# Designing a minibinder for the peptidase M15B domain-containing protein of Cytobacillus kochii

Our target is the peptidase M15B domain-containing protein from Cytobacillus kochii.

Here is the target sequence: MTERMVPLSRLSERIKIEPYYYKMGLNGTHNECYVRSEVATQLLKVVTFLPEGIGVHLWDGWRSFETQLAIYEATKKELMLKGFQGVSLERELAKYVAKPTKDVDHPSPHLSGGAVDLTLFDGNGLLPMGSEFDEFHERSQLDYFEEKKTIDLARKYLPSQ

And here is the starting binder: MKIKKYTEEELKKKYPKYEDIPAIDPELKKLPGAAYLMLYNDELLFIARVEENGEYYFEVLVL

The predicted pose of the binder on its target:
């Protein structure tokens, strides 16, 4: 019950935070990212396995009930603007965001403090997960060129059990 | 090292608590490297949305 939440902003020089929902001004947010201590421990392990010059950039961690509700309602509103209603709206919402809940036995991942949204960065900035720039560049020059990708680095350097 | 590839539907069946980036900010969906680190039943999962040729899928690495 009393799992300790730890702030991530001062955990490592290779871990940066950019609290996305706080910058959006959503209710219940803080200018910080929090996680359970066990997740923080694993994040520190992740950075020790990454190549020199590569770090972790965090968009979000623990969310209060208020924040989860704000995200849920904003997402619902956006989907309604796209024409979703009734059962189709509920089905589409479930793809993006968990309903806010106070059920301690089945908390959403961010409410539990057990999840973070992140990417990797290097000296040139954030690393892409896909190759949208490469796809556009390839079309312009008729060449195909691979960029670094967060998942490729994770595959290569992070151990798996 | 085992990395499994999932469609969105397969991912949600395997890991029903997974949340994609919400629709509330289209610019957030354009941010590179939006990945998810999640503690699920004592396993730490690195879940990444990977885009190739205008399509996307999810890769899961169990750490």
């Amino acid at each position: 019950m009393t799992e300790r939440m730890v702030p991530l902003s001062r955990l490592s020089e290779r871990i940066k935070i950019e609290p996305y929902y706080y910058k959006m001004g959503l209710n219940g947010t803080h200018n910080e990212c929090y996680v359970r201590s066990e997740v923080a421990t694993q994040l520190l392990k992740v950075v020790t396995f990454l190549p020199e010059g590569i770090g972790v950039h965090l968009w979000d961690g623990w969310r209060s009930f208020e924040t989860q509700l704000a995200i849920y309602e904003a997402t619902k509103k956006e989907l309604m603007l796209k024409g979703f209603q009734g059962v189709s709206l509920e089905r589409e919402l479930a793809k993006y965001v968990a309903k806010p809940t106070k059920d301690v036995d089945h908390p959403s991942p961010h409410l539990s403090g057990g999840a973070v949204d992140l990417t990797l960065f290097d000296g040139n900035g954030l690393l892409p997960m896909g190759s949208e720039f490469d796809e556009f560049h390839e079309r312009s020059q008729l060449d195909y060129f691979e960029e670094k990708k967060t998942i490729d680095l994770a595959r290569k350097y992070l151990p798996s059990q | 090292m085992k990395i499994k590839k999932y469609t969105e539907e397969e991912l949600k069946k395997k890991y029903p608590k997974y949340e994609d980036i919400p629709a509330i900010d289209p610019e957030l969906k354009k941010l590179p490297g939006a990945a998810y680190l999640m503690l699920y039943n004592d396993e730490l999962l690195f879940i990444a949305r990977v885009e190739e040729n205008g399509e996307y899928y999810f890769e899961v690495l169990v750490l």

Every structure and binding effect we discuss is computed, and none is measured.

## Tyr36Leu

We begin with Tyr36Leu versus the starting binder: predicted to be stronger. Tyr36, on the binder's second strand, rests against target His110, Ala115 and Asp117. The smaller leucine only grazes these and Val116. The binder shifts, bringing its Pro32 against target Trp59 and breaking the salt bridge from its Glu59 to target Arg155. Perhaps removing the ring allows a better overall seating. This mutant becomes our parent sequence, the one to beat.

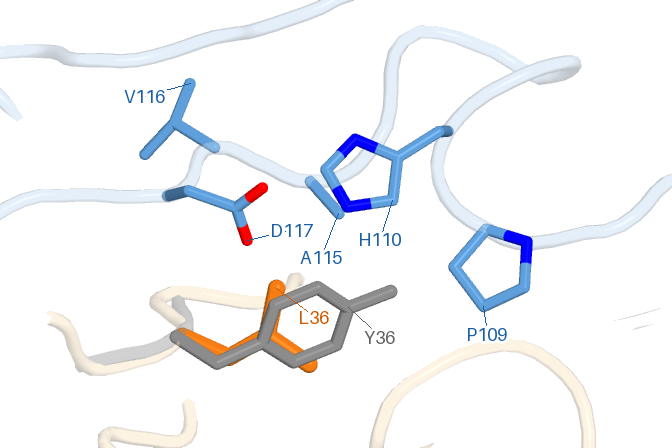
Tyr36Leu near target His110, Ala115 and Asp117, with the old side chain gray, the new one orange and target residues blue. In every panel, a dashed line is a polar contact in that particular model; some don't hold up in repeat predictions, and the text doesn't count them.

## Ala35Val

The Ala35Val mutant is predicted to bind the target better. On the same strand, valine keeps alanine's backbone hydrogen bond to target Leu118 and adds contact with Glu147 and Thr150. Valine's branched side chain suits a strand and plausibly fills a little more space here. We carry it forward.

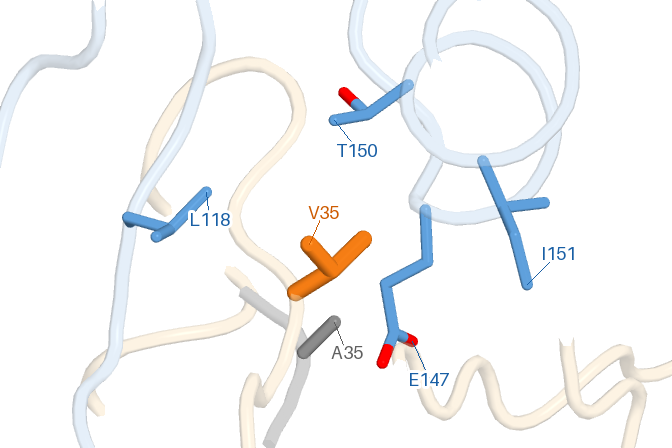
Ala35Val with target Leu118, Glu147 and Thr150.

## Leu31Ala

With Leu31Ala, the modelled association is disfavored relative to the parent sequence. Leu31 sits in a binder loop against target Tyr20 and Trp59. Alanine still reaches both, but a lone methyl group presumably covers those aromatic rings less well. Leucine stays.

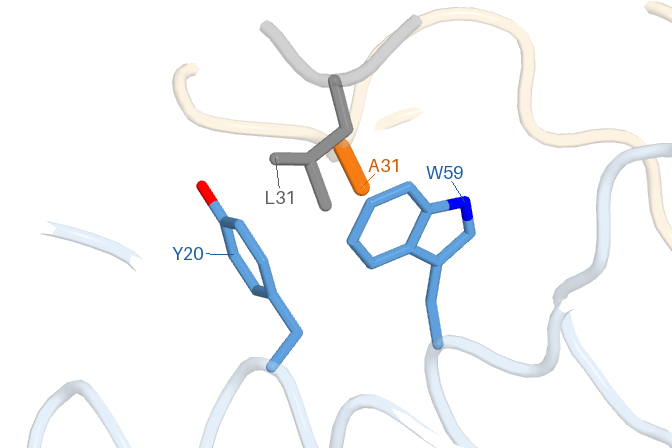
Leu31Ala beside target Tyr20 and Trp59.

## Glu19Ser and Glu27Phe

For Glu19Ser with Glu27Phe, the prediction flags a possible affinity gain. Both are in binder loops. Glu19 has no stable partner, whereas serine hydrogen-bonds to the target backbone at His106, Pro107 and Ser108. Glu27 hydrogen-bonds to target Tyr20 and touches Tyr21 and Met24, while phenylalanine spans Tyr21, Met24, Ala74, Thr75 and Glu78.

A small polar residue seems suited to exposed backbone, and a ring to this partly nonpolar helical surface. Binder Tyr18 also gains a hydrogen bond to target Ser112. We cannot divide the credit, and both substitutions join the parent sequence.

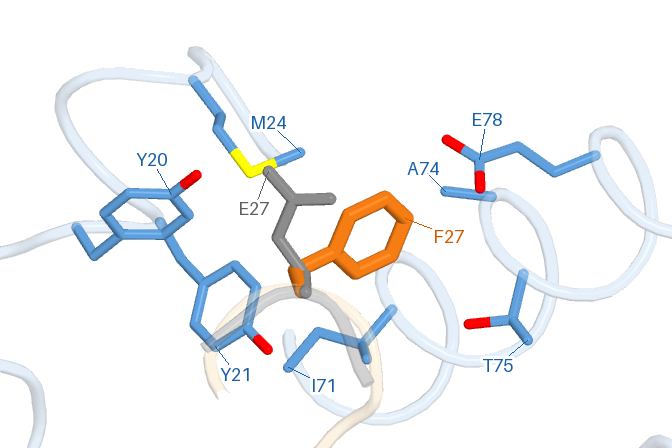
Glu27Phe among target Tyr21, Met24, Ala74, Thr75 and Glu78.

## Glu8Gln

From what the model says, Glu8Gln likely enhances binding. In the binder's first helix, Glu8 only brushes target Ala94. Glutamine's amide can donate a hydrogen bond, and it makes one to that residue's backbone. Meanwhile, binder Pro22 settles against target Tyr96, Val97 and Ala98, although Ser19 loses a hydrogen bond to target His106. The gain could lie in that rearrangement, or in removing a charge. We keep Gln8.

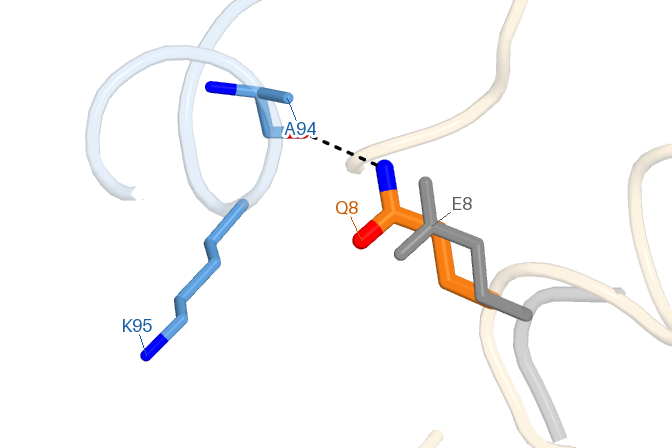
Glu8Gln next to target Ala94 and Lys95.

## Tyr18Phe and Met38Asp

If we apply Tyr18Phe and Met38Asp, binding is expected to go down sharply. The binder's loop residue Tyr18 lies against target Pro107 and Pro109 and hydrogen-bonds to Ser112. Phenylalanine, lacking the hydroxyl, retains only Pro109. On the second strand, Met38 also touches that proline, while the short, charged aspartate finds no lasting partner. Binder Pro22 leaves the target's Tyr96 patch too. Either substitution could be costly, and we take neither.

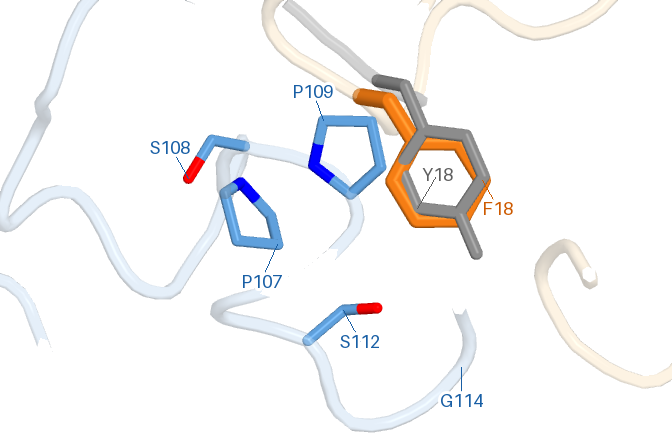
Tyr18Phe with target Pro107, Pro109 and Ser112.

## Lys29Ala

Lys29Ala versus the parent sequence: predicted to be equivalent. Neither residue at this binder loop position holds a steady contact with the target, which probably explains the tolerance. Neighboring Lys30 loses its hydrogen bond to target Tyr20 without evident cost. We stay with lysine.

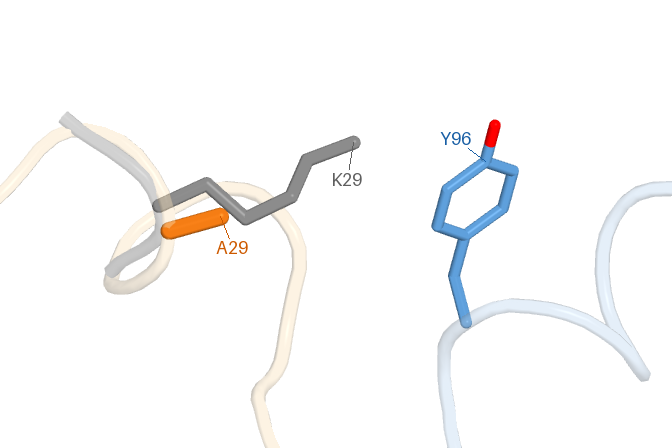
Lys29Ala near target Tyr96.

## Leu31Phe and Val35Ala

The mutant combining Leu31Phe and Val35Ala is predicted to bind worse. Phenylalanine keeps target Tyr20 but trades Trp59 for Phe133 and Phe145, and binder Pro22 comes away from the Tyr96 patch. Alanine preserves valine's backbone bond to target Leu118 and its contact with Thr150. The visible disruption is greater at position 31, but this pair cannot assign blame. Neither is kept.

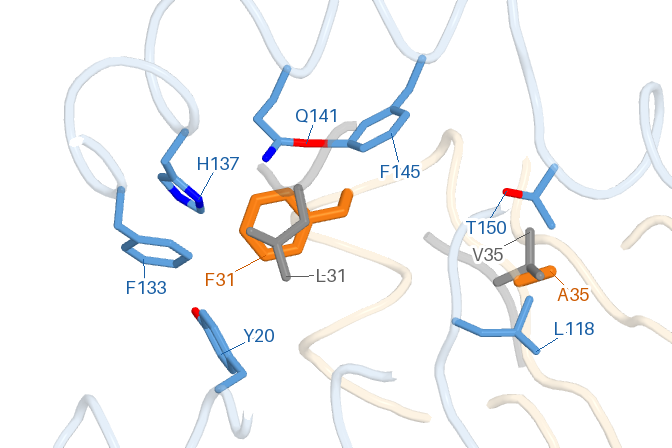
Leu31Phe and Val35Ala with target Tyr20, Leu118, Phe133, Phe145 and Thr150.

## Ile3Val

For the binder carrying Ile3Val, the computed association is on par with the parent sequence. Near the binder's amino terminus, Ile3 touches target Ile151 and Arg155. Valine, one carbon shorter, reaches only Ile151, so the arginine contact appears dispensable here. We retain isoleucine.

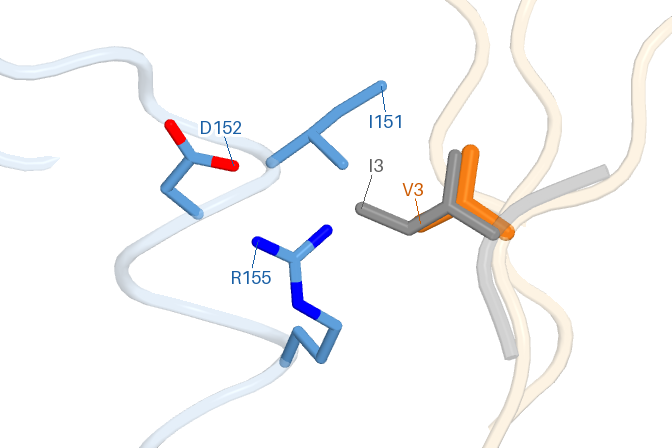
Ile3Val beside target Ile151 and Arg155.

## Leu61Met

Leu61Met is flagged as possibly making no difference to predicted affinity. On the binder's fourth strand, both residues meet Ile151, Ala154 and Arg155 of a target helix. This surface seems to accept either a branched or a flexible hydrophobic chain of similar size. The parent sequence stands.

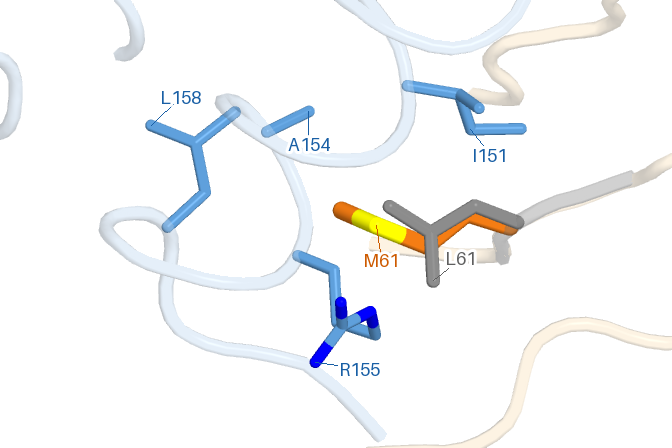
Leu61Met against target Ile151, Ala154 and Arg155.

## Leu31Phe

According to the model, Leu31Phe on its own likely diminishes binding. The ring again keeps target Tyr20 and abandons Trp59, now reaching Gln141, Leu142 and Phe145. Binder Pro22 again loses the Tyr96 patch. So this substitution incurs a predicted loss even with Val35 in place. Recalling the alanine mutant, we can infer that leucine is about the right size and shape, and we keep it.

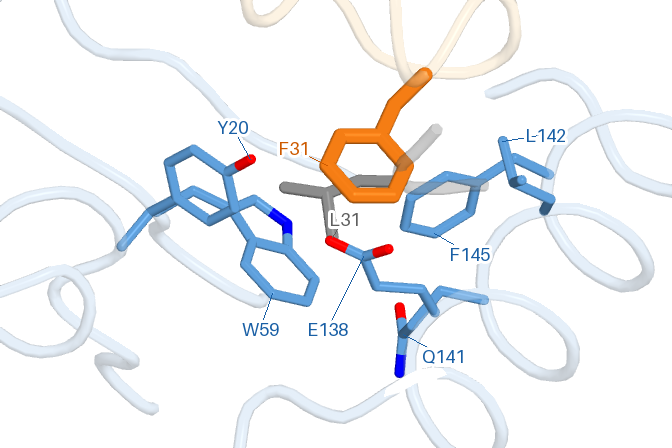
Leu31Phe with target Tyr20, Trp59, Gln141, Leu142 and Phe145.

## Gln8Asn

If we apply Gln8Asn, predicted binding stays flat. The shorter amide loses the hydrogen bond to target Ala94 and finds no steady replacement. That bond alone is therefore a poor explanation for glutamine's earlier gain. Both amides lack glutamate's charge, which may matter more, though new contacts elsewhere, such as binder Gly33 with target Glu146, could be compensating. Gln8 remains.

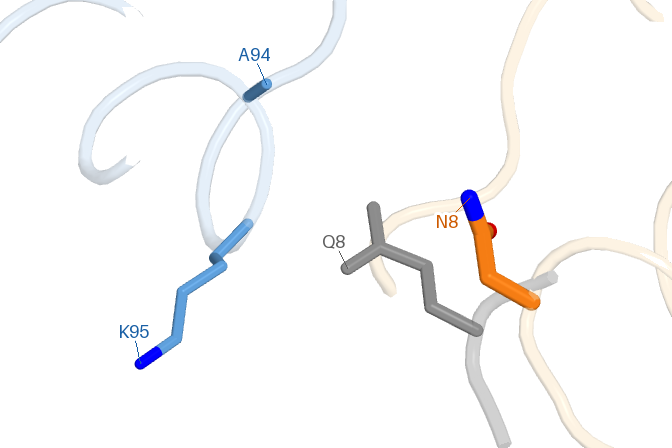
Gln8Asn near target Ala94 and Lys95.

## Leu28Tyr and Leu37Met

Leu28Tyr plus Leu37Met versus the parent sequence: predicted to be weaker. In the binder's loop, Leu28 nestles against target Tyr20, Tyr21 and Asp117, but tyrosine lies against Glu78, Lys82 and Tyr96 instead. Binder Lys30 and Pro32 lose their hydrogen bonds to target Tyr20 and Thr119.

On the second strand, methionine keeps Leu37's backbone pairing with target Val116 and its contacts with Val116 and Leu118, and adds Leu43. The disturbed loop is a plausible cause, but neither substitution is tested alone. We set both aside.

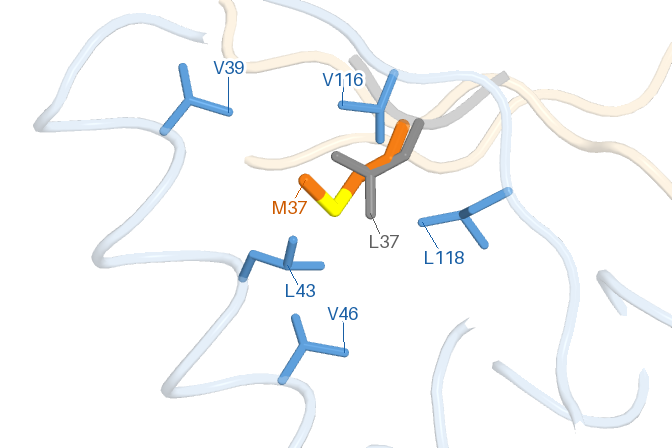
Leu37Met with target Leu43, Val116 and Leu118.

## Ile3Met

The Ile3Met mutant is predicted to bind about as well as the parent sequence. Methionine touches target Ile151 and Arg155, just as isoleucine does. Together with the valine result, this suggests that the binder's terminal loop accepts several hydrophobic shapes. Isoleucine stays.

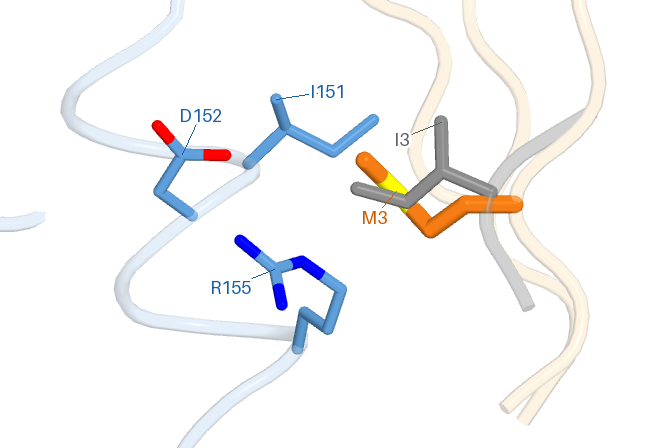
Ile3Met beside target Ile151 and Arg155.

## Ala48Met

With Ala48Met, the modelled association is less favorable than for the parent sequence. On the binder's third strand, both residues touch target Ile151, so the longer chain gains no new partner. Elsewhere, binder Lys30, Ala34 and Leu36 lose contacts with target Tyr20, Thr119 and His110, respectively. The added bulk may nudge the binder out of position, though the local contacts do not explain the loss. We keep alanine.

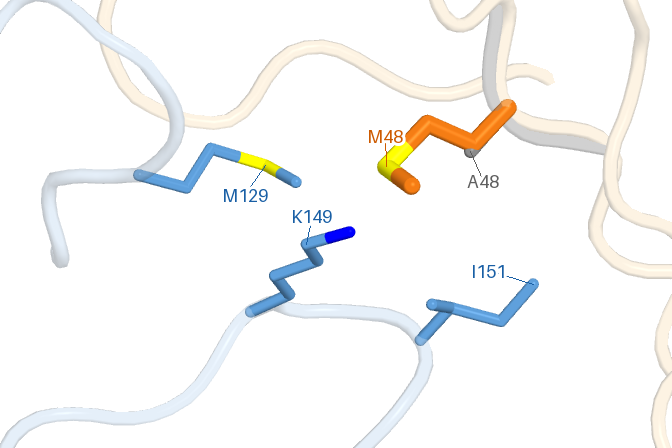
Ala48Met with target Met129, Lys149 and Ile151.

## Ala23Gly

For Ala23Gly, the flag reads: possibly no change in predicted affinity. Ala23, in a binder loop, only skims target Asp117, and glycine only skims Tyr96, so the methyl seems to contribute little. The Ala34 bond to target Thr119 and the Leu36 contact with His110 vanish here too, a caution against blaming them for the previous result. The parent sequence is unchanged.

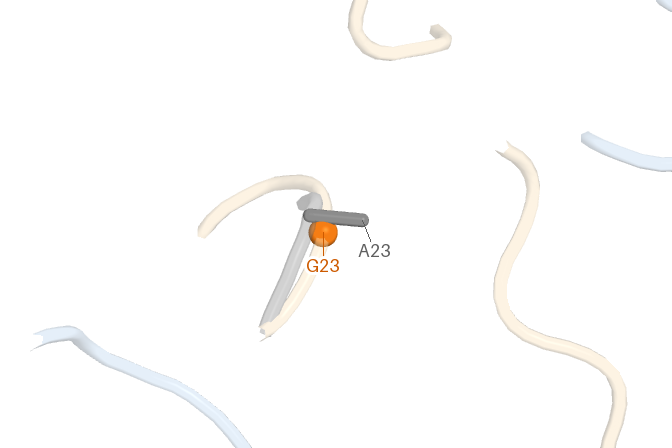
Ala23Gly, with no target residue close enough to be drawn.

## Phe27Leu and Leu36His

From what the model says, Phe27Leu with Leu36His likely diminishes binding, and by a large margin. Leucine gives up the ring's contacts with target Met24, Ala74, Thr75 and Glu78, lying against Tyr20, Tyr21, Trp59 and Asp117 instead. Histidine keeps Leu36's contacts with target His110 and Ala115 and adds hydrogen bonds to His110 and Asp117. Binder Pro22 once more leaves the Tyr96 patch.

New hydrogen bonds evidently do not guarantee a predicted gain. Lost aromatic packing or the cost of burying a polar ring could be responsible, and we cannot separate them. Neither substitution is adopted.

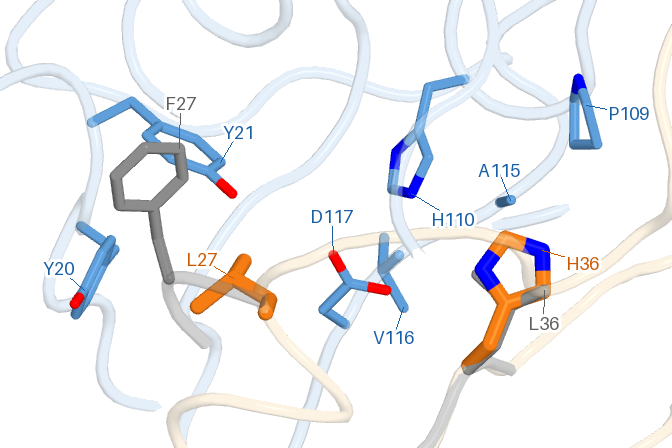
Phe27Leu and Leu36His, with the old binder laid onto the new pose, near target Tyr20, Tyr21, His110, Ala115 and Asp117.

## What the predictions favor

Our best design carries Glu8Gln, Glu19Ser, Glu27Phe, Ala35Val and Tyr36Leu. It is predicted to bind far better than the starting binder, and its interface is modelled with confidence.

Here is its sequence: MKIKKYTQEELKKKYPKYSDIPAIDPFLKKLPGAVLLMLYNDELLFIARVEENGEYYFEVLVL

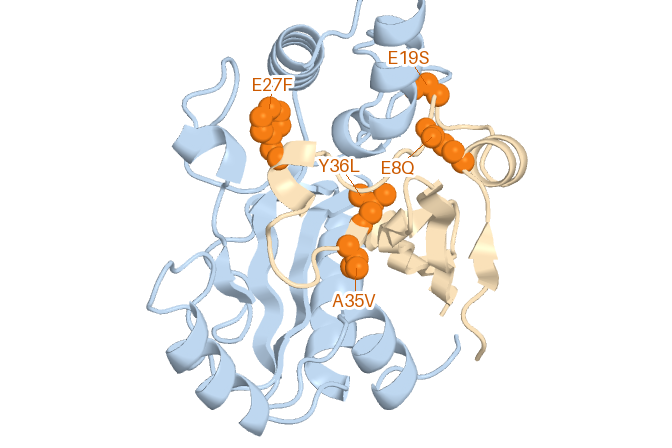
The final complex, with the target pale blue, the binder pale orange and side chains that differ from the start as orange spheres.

So what does this target want? The predictions favor a binder strand whose residues 35, 37 and 39 pair with the backbone of target Leu118, Val116 and Gly114. Its side chains are hydrophobic, with valine preferred to alanine at 35 and leucine to tyrosine at 36.

They also favor a long binder loop, with Leu28 and Leu31 around target Tyr20 and Phe27 across the helical surface from Tyr21 to Glu78. Polar groups come from Tyr18 and Ser19 along the target's His106 to Ser112 stretch. Of these loop residues, only Leu31 is tested alone. Pro22 against target Tyr96, Val97 and Ala98 is worth preserving, since every mutant that loses this contact fares worse.

Around target Ile151, medium hydrophobic side chains serve at binder positions 3 and 61, while 48 does better small. A neutral amide suits position 8, and positions 23 and 29 tolerate trimming.

Finally, the predictions argue against shrinking Leu31 to alanine, enlarging it to phenylalanine, or putting methionine at 48. They also disfavor Tyr28 with Met37 and, most strongly, Phe18 with Asp38 and Leu27 with His36.